Fitting a helical minibinder to Fibrinogen C domain-containing protein 1

The site on Fibrinogen C domain-containing protein 1, from Stichopus japonicus, posed a problem of mixed chemistry. Its helices and loops set aromatic rings among amides and charged groups, so a binder had to cover greasy surface without stranding polar atoms away from water. All the structures and binding outcomes here were computed, and none was measured by experiment.

The target sequence was: MSFNIYLFQEGESYINSDCSLRITCNSNVLTSESYSCSADATCEERNDVRRCYCNEWFEGDGLTCTRSGPIDCSDLYAANRRNNGKYTIYPAESSGFEVYCEMSSGGWTILQRRTGSSVNFYRNWNEYKNGFGIPTGDHWIGNDKIYSLTKQPNINYQL

The starting binder, 88 residues long, was: NIYNISPGMSLEELIELVDEVLEDIDEETEAEEIDELAWAIATKASRIYVANGGPLEETEEKFEELYDLLMELYEAEEEAEEREERRR

This is the structural model for those sequences.
Amino acid sequence: MSFNIYLFQEGESYINSDCSLRITCNSNVLTSESYSCSADATCEERNDVRRCYCNEWFEGDGLTCTRSGPIDCSDLYAANRRNNGKYTIYPAESSGFEVYCEMSSGGWTILQRRTGSSVNFYRNWNEYKNGFGIPTGDHWIGNDKIYSLTKQPNINYQL
Amino acid sequence: NIYNISPGMSLEELIELVDEVLEDIDEETEAEEIDELAWAIATKASRIYVANGGPLEETEEKFEELYDLLMELYEAEEEAEEREERRR
């Protein structure tokens, strides 16, 4: 059963075309094991290496991927998002929230907007803590979200 | 009157400032002036919250007190707007 042994170097492994198996050669013996991409990874070949690769904004070994961003509008701008509008951002240890990004100015995360009277800004502490209004209009994003954004170094935001 | 929100102002000092503003408001105080000051205070409070390390239980009661006072500024602003409308 040692066919194709000379096709593998010792310790070399091969991932099949749909990333469902990993085949390894050890001491001239081929062994196979289950291999499965994270839901947040894609089976593809990069630089002649086929394996699970975490999708954009995720990091890991492809079998386990954790969200790494976008952490603010600056990340989205660097990823060539150029339209002003609503985006979801994921500051570290956050489940994500919507913000308005001002991309025409280089990717500014808007924390508050007050241009009219459509939203009442005379609110209690819990409302300022949690946020009120909507990102596409007059709003206060929330002091807990502001804390999450400013806790990270080199964050671009507008107050 | 002139009110100064300094960069190093503490939460306790900010609360004292709002109390002072509430005592100083009279029939000649403009609604827009009250509104602009309330906005500046809310903005400063956010910066203090961040500087203090965010969601700390020992500071929540003080923030509640501050924002209750801000609600009183809202009431004063509404009264000022009503007076201004009656004079038109």
């Amino acid at each position: 059963m040692s066919f194709n042994i000379y096709l593998f170097q010792e310790g070399e492994s091969y991932i099949n075309s749909d990333c469902s198996l990993r085949i390894t050669c050890n001491s001239n013996v081929l062994t196979s094991e289950s291999y499965s991409c994270s839901a947040d990874a894609t089976c593809e070949e990069r630089n002649d290496v086929r394996r699970c690769y975490c999708n954009e904004w995720f990091e890991g070994d492809g079998l386990t991927c954790t969200r790494s961003g976008p952490i603010d509008c600056s990340d989205l701008y660097a990823a060539n998002r150029r339209n002003n509008g609503k985006y979801t951002i994921y500051p570290a240890e956050s489940s994500g929230f919507e913000v308005y990004c001002e991309m025409s100015s280089g990717g500014w995360t808007i924390l508050q907007r007050r241009t009219g009277s459509s939203v009442n800004f005379y609110r209690n502490w819990n409302e300022y803590k949690n946020g009120f209004g909507i990102p596409t209009g007059d709003h206060w994003i929330g002091n807990d979200k502001i804390y999450s954004l400013t806790k990270q170094p080199n964050i671009n935001y507008q107050l | 009157n002139i009110y100064n929100i300094s960069p190093g102002m503490s939460l306790e000092e900010l609360i004292e400032l709002v109390d002072e503003v509430l005592e100083d408001i009279d029939e000649e105080t403009e609604a827009e002036e009250i509104d602009e000051l309330a906005w500046a205070i809310a903005t400063k409070a956010s910066r203090i919250y961040v500087a203090n390390g965010g969601p700390l239980e020992e500071t929540e009661e003080k923030f509640e007190e501050l924002y209750d006072l801000l609600m009183e500024l809202y009431e004063a602003e509404e009264e000022a707007e009503e007076r201004e409308e009656r004079r038109r």

The binder met the target mainly through its second and third helices. Each trial made one substitution in the best design so far, called the parent.

Against the parent, Y74F likely lost on predicted binding. The binder's Y74, in helix 3, had rested against the target's loop residue Y122, and the variant could not be placed on the target with confidence. Phenylalanine keeps the ring and drops only the hydroxyl, which suggested that the polar tip mattered, although it had no identified hydrogen-bond partner on the target.

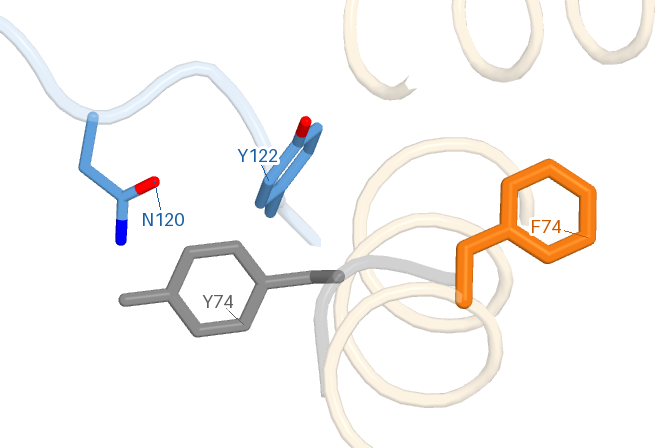
Y74F overlaid on the parent's pose near target N120 and Y122, with the old side chain gray, the new one orange and target residues blue. The close-ups each come from a single predicted structure, whose polar contacts are dashed; the discussion ignores those that don't recur across predictions.

In the second trial, the S46A variant was predicted to perform worse than the parent. S46, in binder helix 2, had lain against the target's W140 and hydrogen-bonded to its N143. Alanine cannot make that side-chain bond, a plausible reason why no reliable binding arrangement emerged.

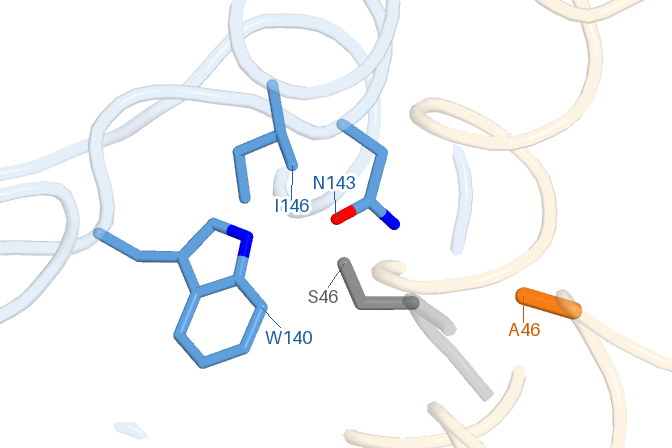
S46A overlaid on the parent's pose, with target W140, N143 and I146.

The computed verdict on E64R was that it weakened binding greatly. E64, in binder helix 3, had leaned on the target's W125, and with arginine the binder's position became uncertain. Arginine often pairs well with tryptophan, but here the longer, oppositely charged side chain may have been unwelcome near the target's K129.

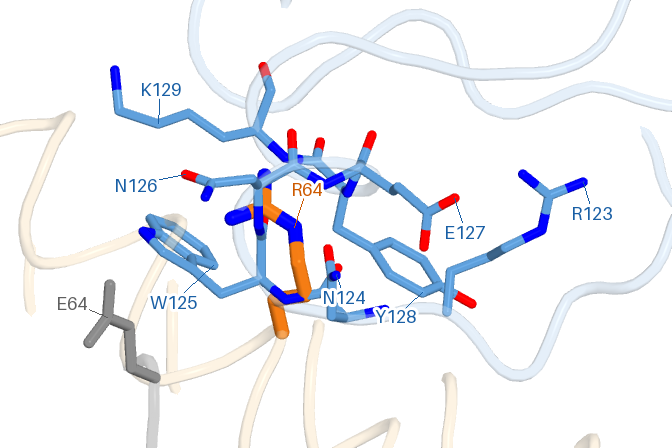
E64R overlaid on the parent's pose beside target residues R123 to K129, including W125.

With E77P in place, the modelled binder appeared to fall far short of the parent. The binder's E77 had touched the target's Y122, and the variant found no convincing placement. Proline lacks the backbone NH that a helix uses for hydrogen bonding, so distortion of helix 3 may have mattered as much as losing the glutamate.

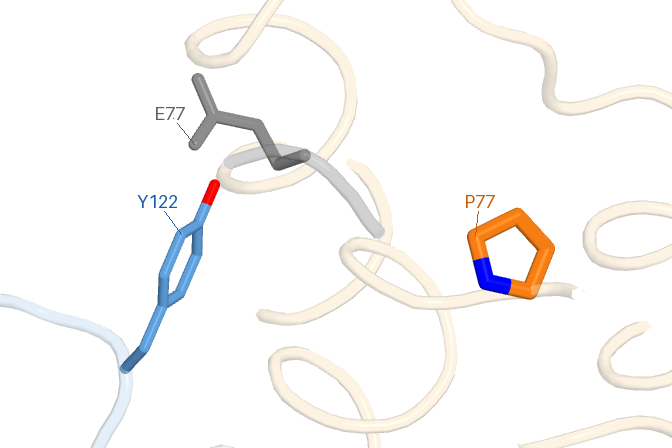
E77P overlaid on the parent's pose next to target Y122.

The predicted binding call for D35Y was essentially no change. D35, in binder helix 2, had formed a salt bridge with the target's R114 and a hydrogen bond with its Y122. Tyrosine instead lay against target R114 and F121, while the binder's neighboring E36 took up a salt bridge to R114. The new packing and relocated charge pair seemed to offset what was lost. The parent kept D35.

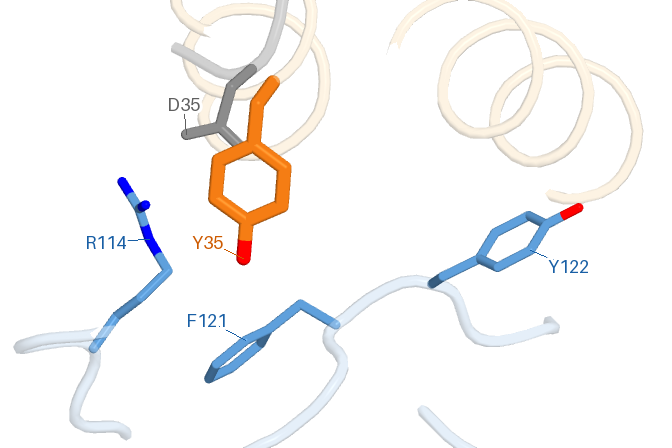
D35Y with target R114, F121 and Y122.

The A38L variant probably bound much worse, according to the prediction. A38, in binder helix 2, had only grazed the target's Y122. Leucine might have been expected to enlarge that contact, but the complex could no longer be modelled reliably, perhaps because there was no room for the extra bulk.

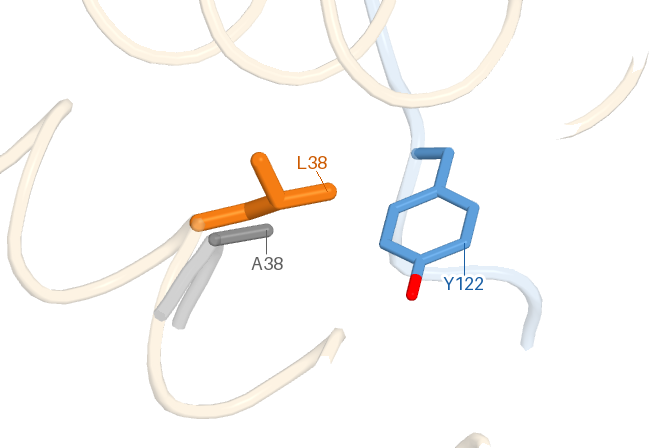
A38L overlaid on the parent's pose near target Y122.

Against the parent, R47F likely won on predicted binding. The binder's R47, in helix 2, had scarcely reached the target's L159, whereas phenylalanine settled against it. A nonpolar ring is a more natural partner for leucine than a charged group, and that gain apparently outweighed the loss of contact between binder M71 and target R123. R47F was carried forward in the new parent.

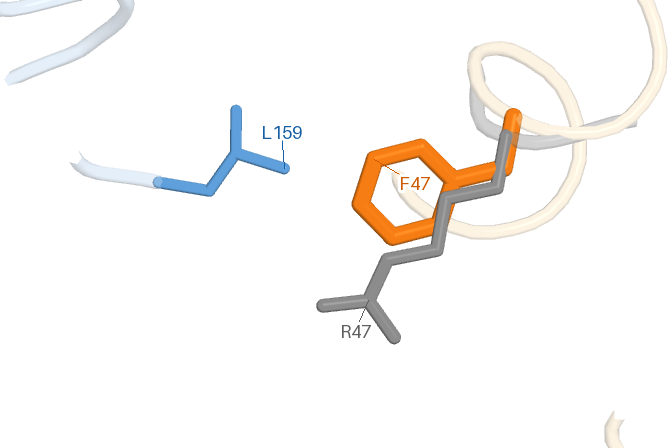
R47F beside target L159.

Against the target, the S46I variant was computed to perform far worse than the parent, and its placement was uncertain. Like alanine, isoleucine removed the hydroxyl that had bonded to target N143. It also brought a branched side chain into the space beside target W140, where crowding may have added to the cost.

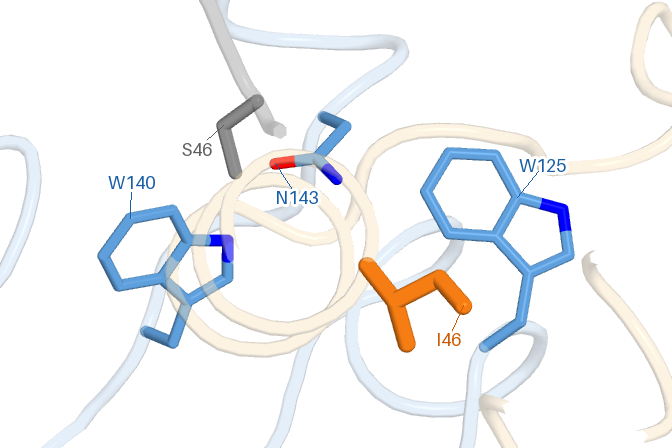
S46I overlaid on the parent's pose, with target W125, W140 and N143.

The prediction for Y67D was that it weakened binding. The binder's Y67, in helix 3, had spread across target N124, W125 and Y128. Aspartate still touched N124 and W125 and added a hydrogen bond to the W125 backbone, while binder M71 gained contact with N124. However, position 67 no longer reached Y128, and target W125 lost its hydrogen bond with binder E60 and its packing with binder E64. The new polar contact seemed a poor exchange for broad aromatic coverage.

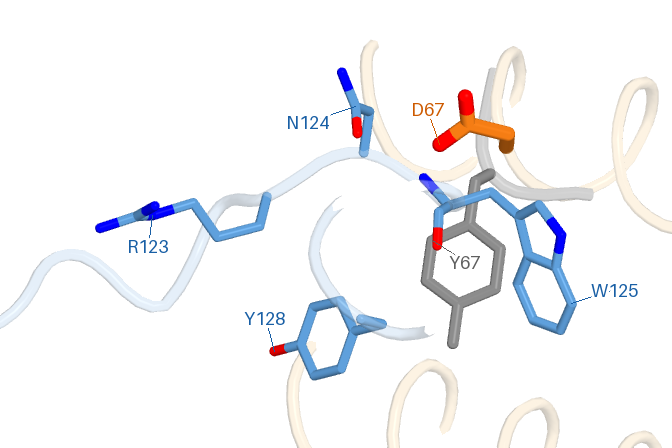
Y67D with target R123, N124, W125 and Y128.

With F63A in place, the binder appeared to underperform the parent badly in the prediction. F63, in binder helix 3, had pressed against the target's W125, and the variant had no dependable docked structure. Cutting the ring back to a methyl group probably left a gap against the tryptophan.

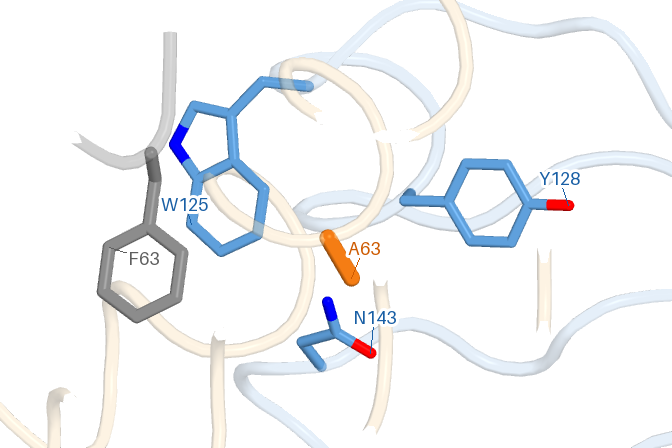
F63A overlaid on the parent's pose, with target W125, Y128 and N143.

The computed binding call for D35V was a large loss, with no trustworthy model of the complex. Valine could make neither the salt bridge to target R114 nor the hydrogen bond to target Y122. Tyrosine had given these up too and still tied, so losing the charge was unlikely to be the whole explanation. Valine may have been too short to supply replacement packing, and its branching near the backbone is unfavorable in helices.

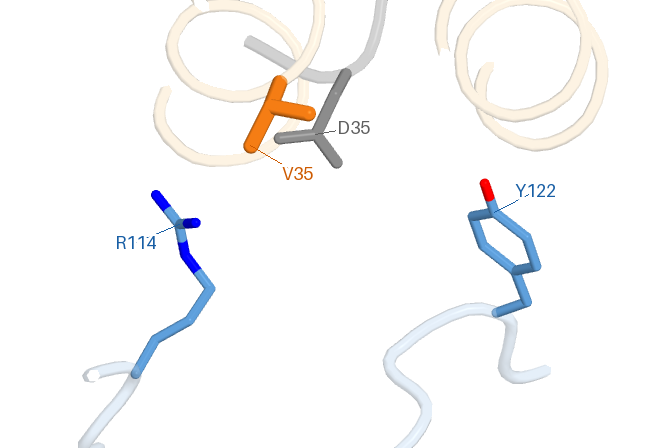
D35V overlaid on the parent's pose, with target R114 and Y122.

The W39Q variant probably bound better, as modelled. W39, in binder helix 2, had contacted target Q112, R114, F121 and W140. Glutamine kept the packing with R114 and F121, let go of Q112 and W140, and formed a hydrogen bond to target Y128. A slimmer side chain with a polar end apparently suited this partly polar spot better than a large ring. W39Q joined R47F in the parent.

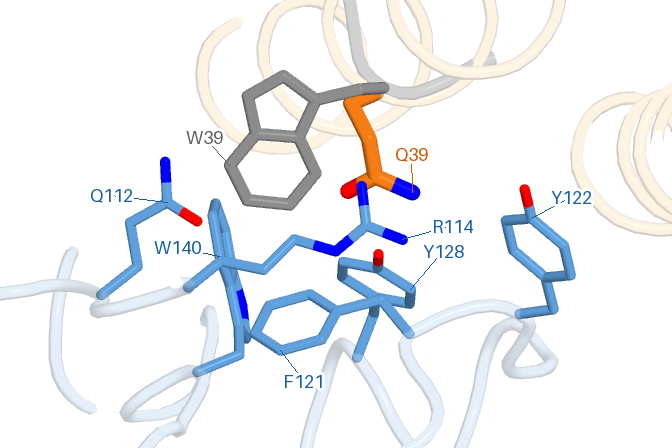
W39Q with target Q112, R114, F121, Y122, Y128 and W140.

Against that parent, Y74M likely lost heavily on predicted binding. Methionine still lay against target Y122, as tyrosine had, and binder M71 regained contact with target R123. But the parent's hydrogen bond from binder E77 to target Y122 disappeared, as did the packing of binder F47 on target I146. Losses so far apart suggested that the flexible replacement had shifted how the binder sat.

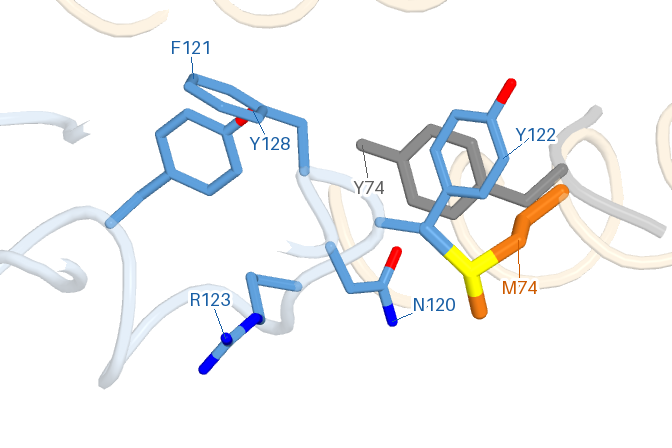
Y74M with target N120, F121, Y122, R123 and Y128.

The Y74W variant was predicted to perform far worse than the parent against the target. Where the binder's tyrosine had met target Y122, the larger ring gave no credible binding arrangement. Since phenylalanine and methionine had also lost, the position seemed to need tyrosine's particular combination of shape and hydroxyl.

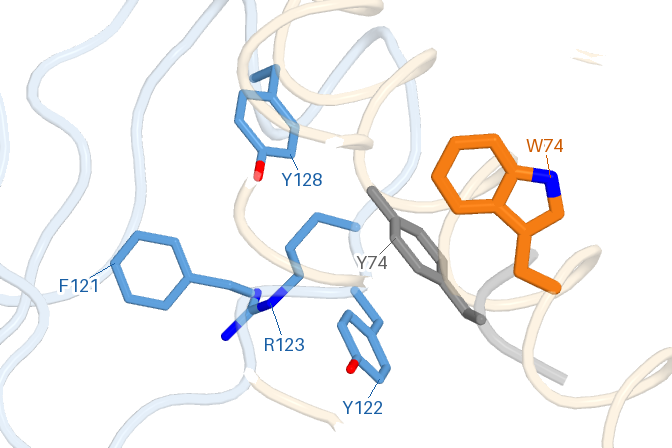
Y74W overlaid on the parent's pose, with target F121, Y122, R123 and Y128.

The computed verdict on F63Y was that it strengthened binding. Tyrosine rested on target W125 just as phenylalanine had, preserving the ring that alanine had removed. No new hydrogen bond to the target appeared, so the contacts did not explain the gain. F63Y was carried forward alongside R47F and W39Q.

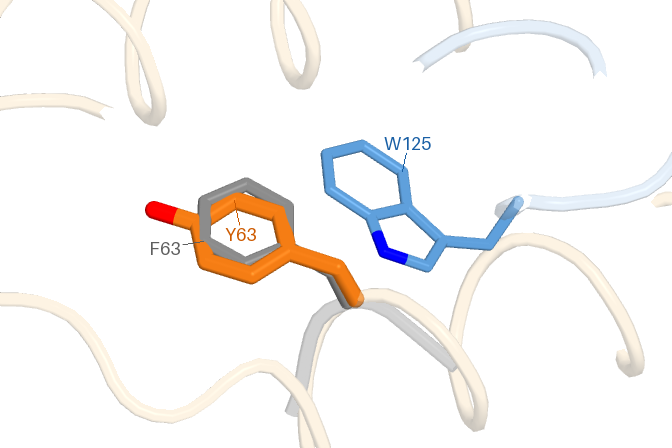
F63Y against target W125.

With M71G in place, the modelled binder appeared to match the parent. M71, in binder helix 3, had touched target R123, while glycine made no lasting contact with the target. That interaction had come and gone in earlier variants and seemed to contribute little. The parent kept M71.

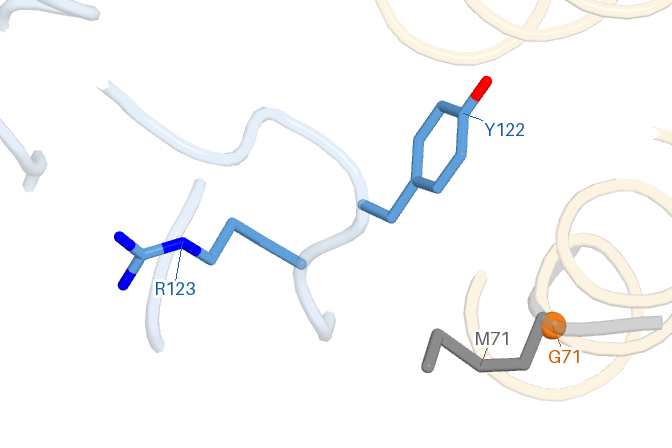
M71G near target Y122 and R123.

The predicted binding call for S46A, now made in the parent carrying W39Q, R47F and F63Y, was a large loss. Once more the hydroxyl that bonded to target N143, beside W140, was gone, and the binder could not be positioned reliably. The gains elsewhere had apparently not made this serine dispensable.

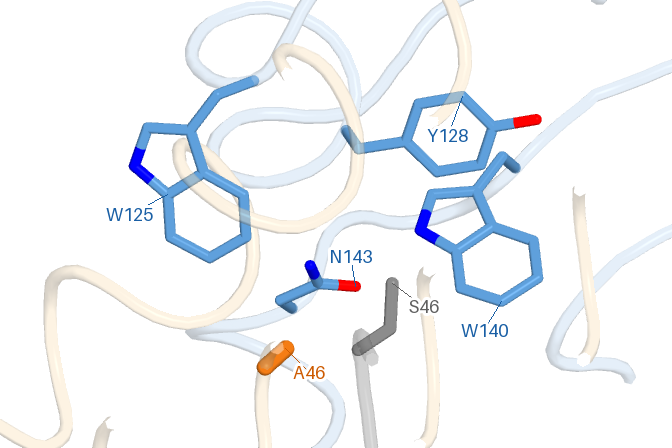
S46A overlaid on the parent's pose, with target W125, Y128, W140 and N143.

The best design overall combined W39Q, R47F and F63Y. It was predicted to bind far better than the starting design, with a confidently modelled interface.

Its sequence was: NIYNISPGMSLEELIELVDEVLEDIDEETEAEEIDELAQAIATKASFIYVANGGPLEETEEKYEELYDLLMELYEAEEEAEEREERRR

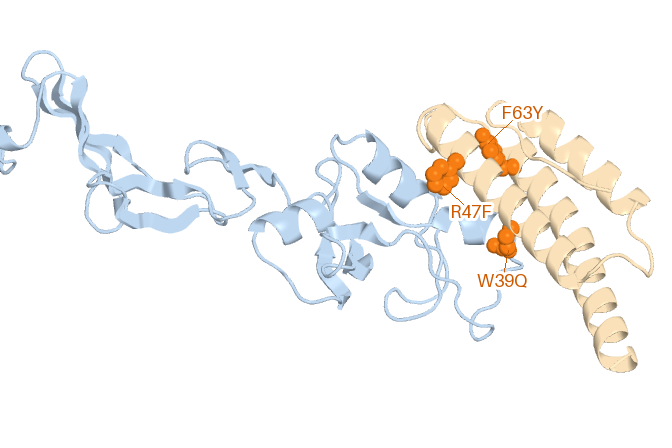
The whole final complex, with the target pale blue, the binder pale orange and the side chains that differ from the start shown as orange spheres.

On binder helix 2, the predictions favored a small hydroxyl side chain at 46, bonding to target N143 beside W140, and a nonpolar ring at 47 against target I146 and L159. They preferred glutamine to tryptophan at 39, where it reached target Y128, and alanine to leucine at 38. At 35, aspartate paired with target R114, and tyrosine was tolerated with E36 taking over the salt bridge. Binder Y49, V50, P55 and L56 covered the target's stretch from N143 to T150, but were never varied.

On helix 3, the predictions favored tyrosines at 63 and 67 against target W125, and another at 74 against target Y122. Glutamates accompanied them: the untested E60 bonded to target W125 and K129, E64 lay on W125, and E77 bonded to Y122. The side chain at 71 appeared dispensable. The changes to avoid, by these predictions, were nonpolar replacements at 46, added bulk at 38, valine at 35, arginine at 64, proline at 77, removing the rings at 63 or 67, and exchanging Y74 even for a close relative.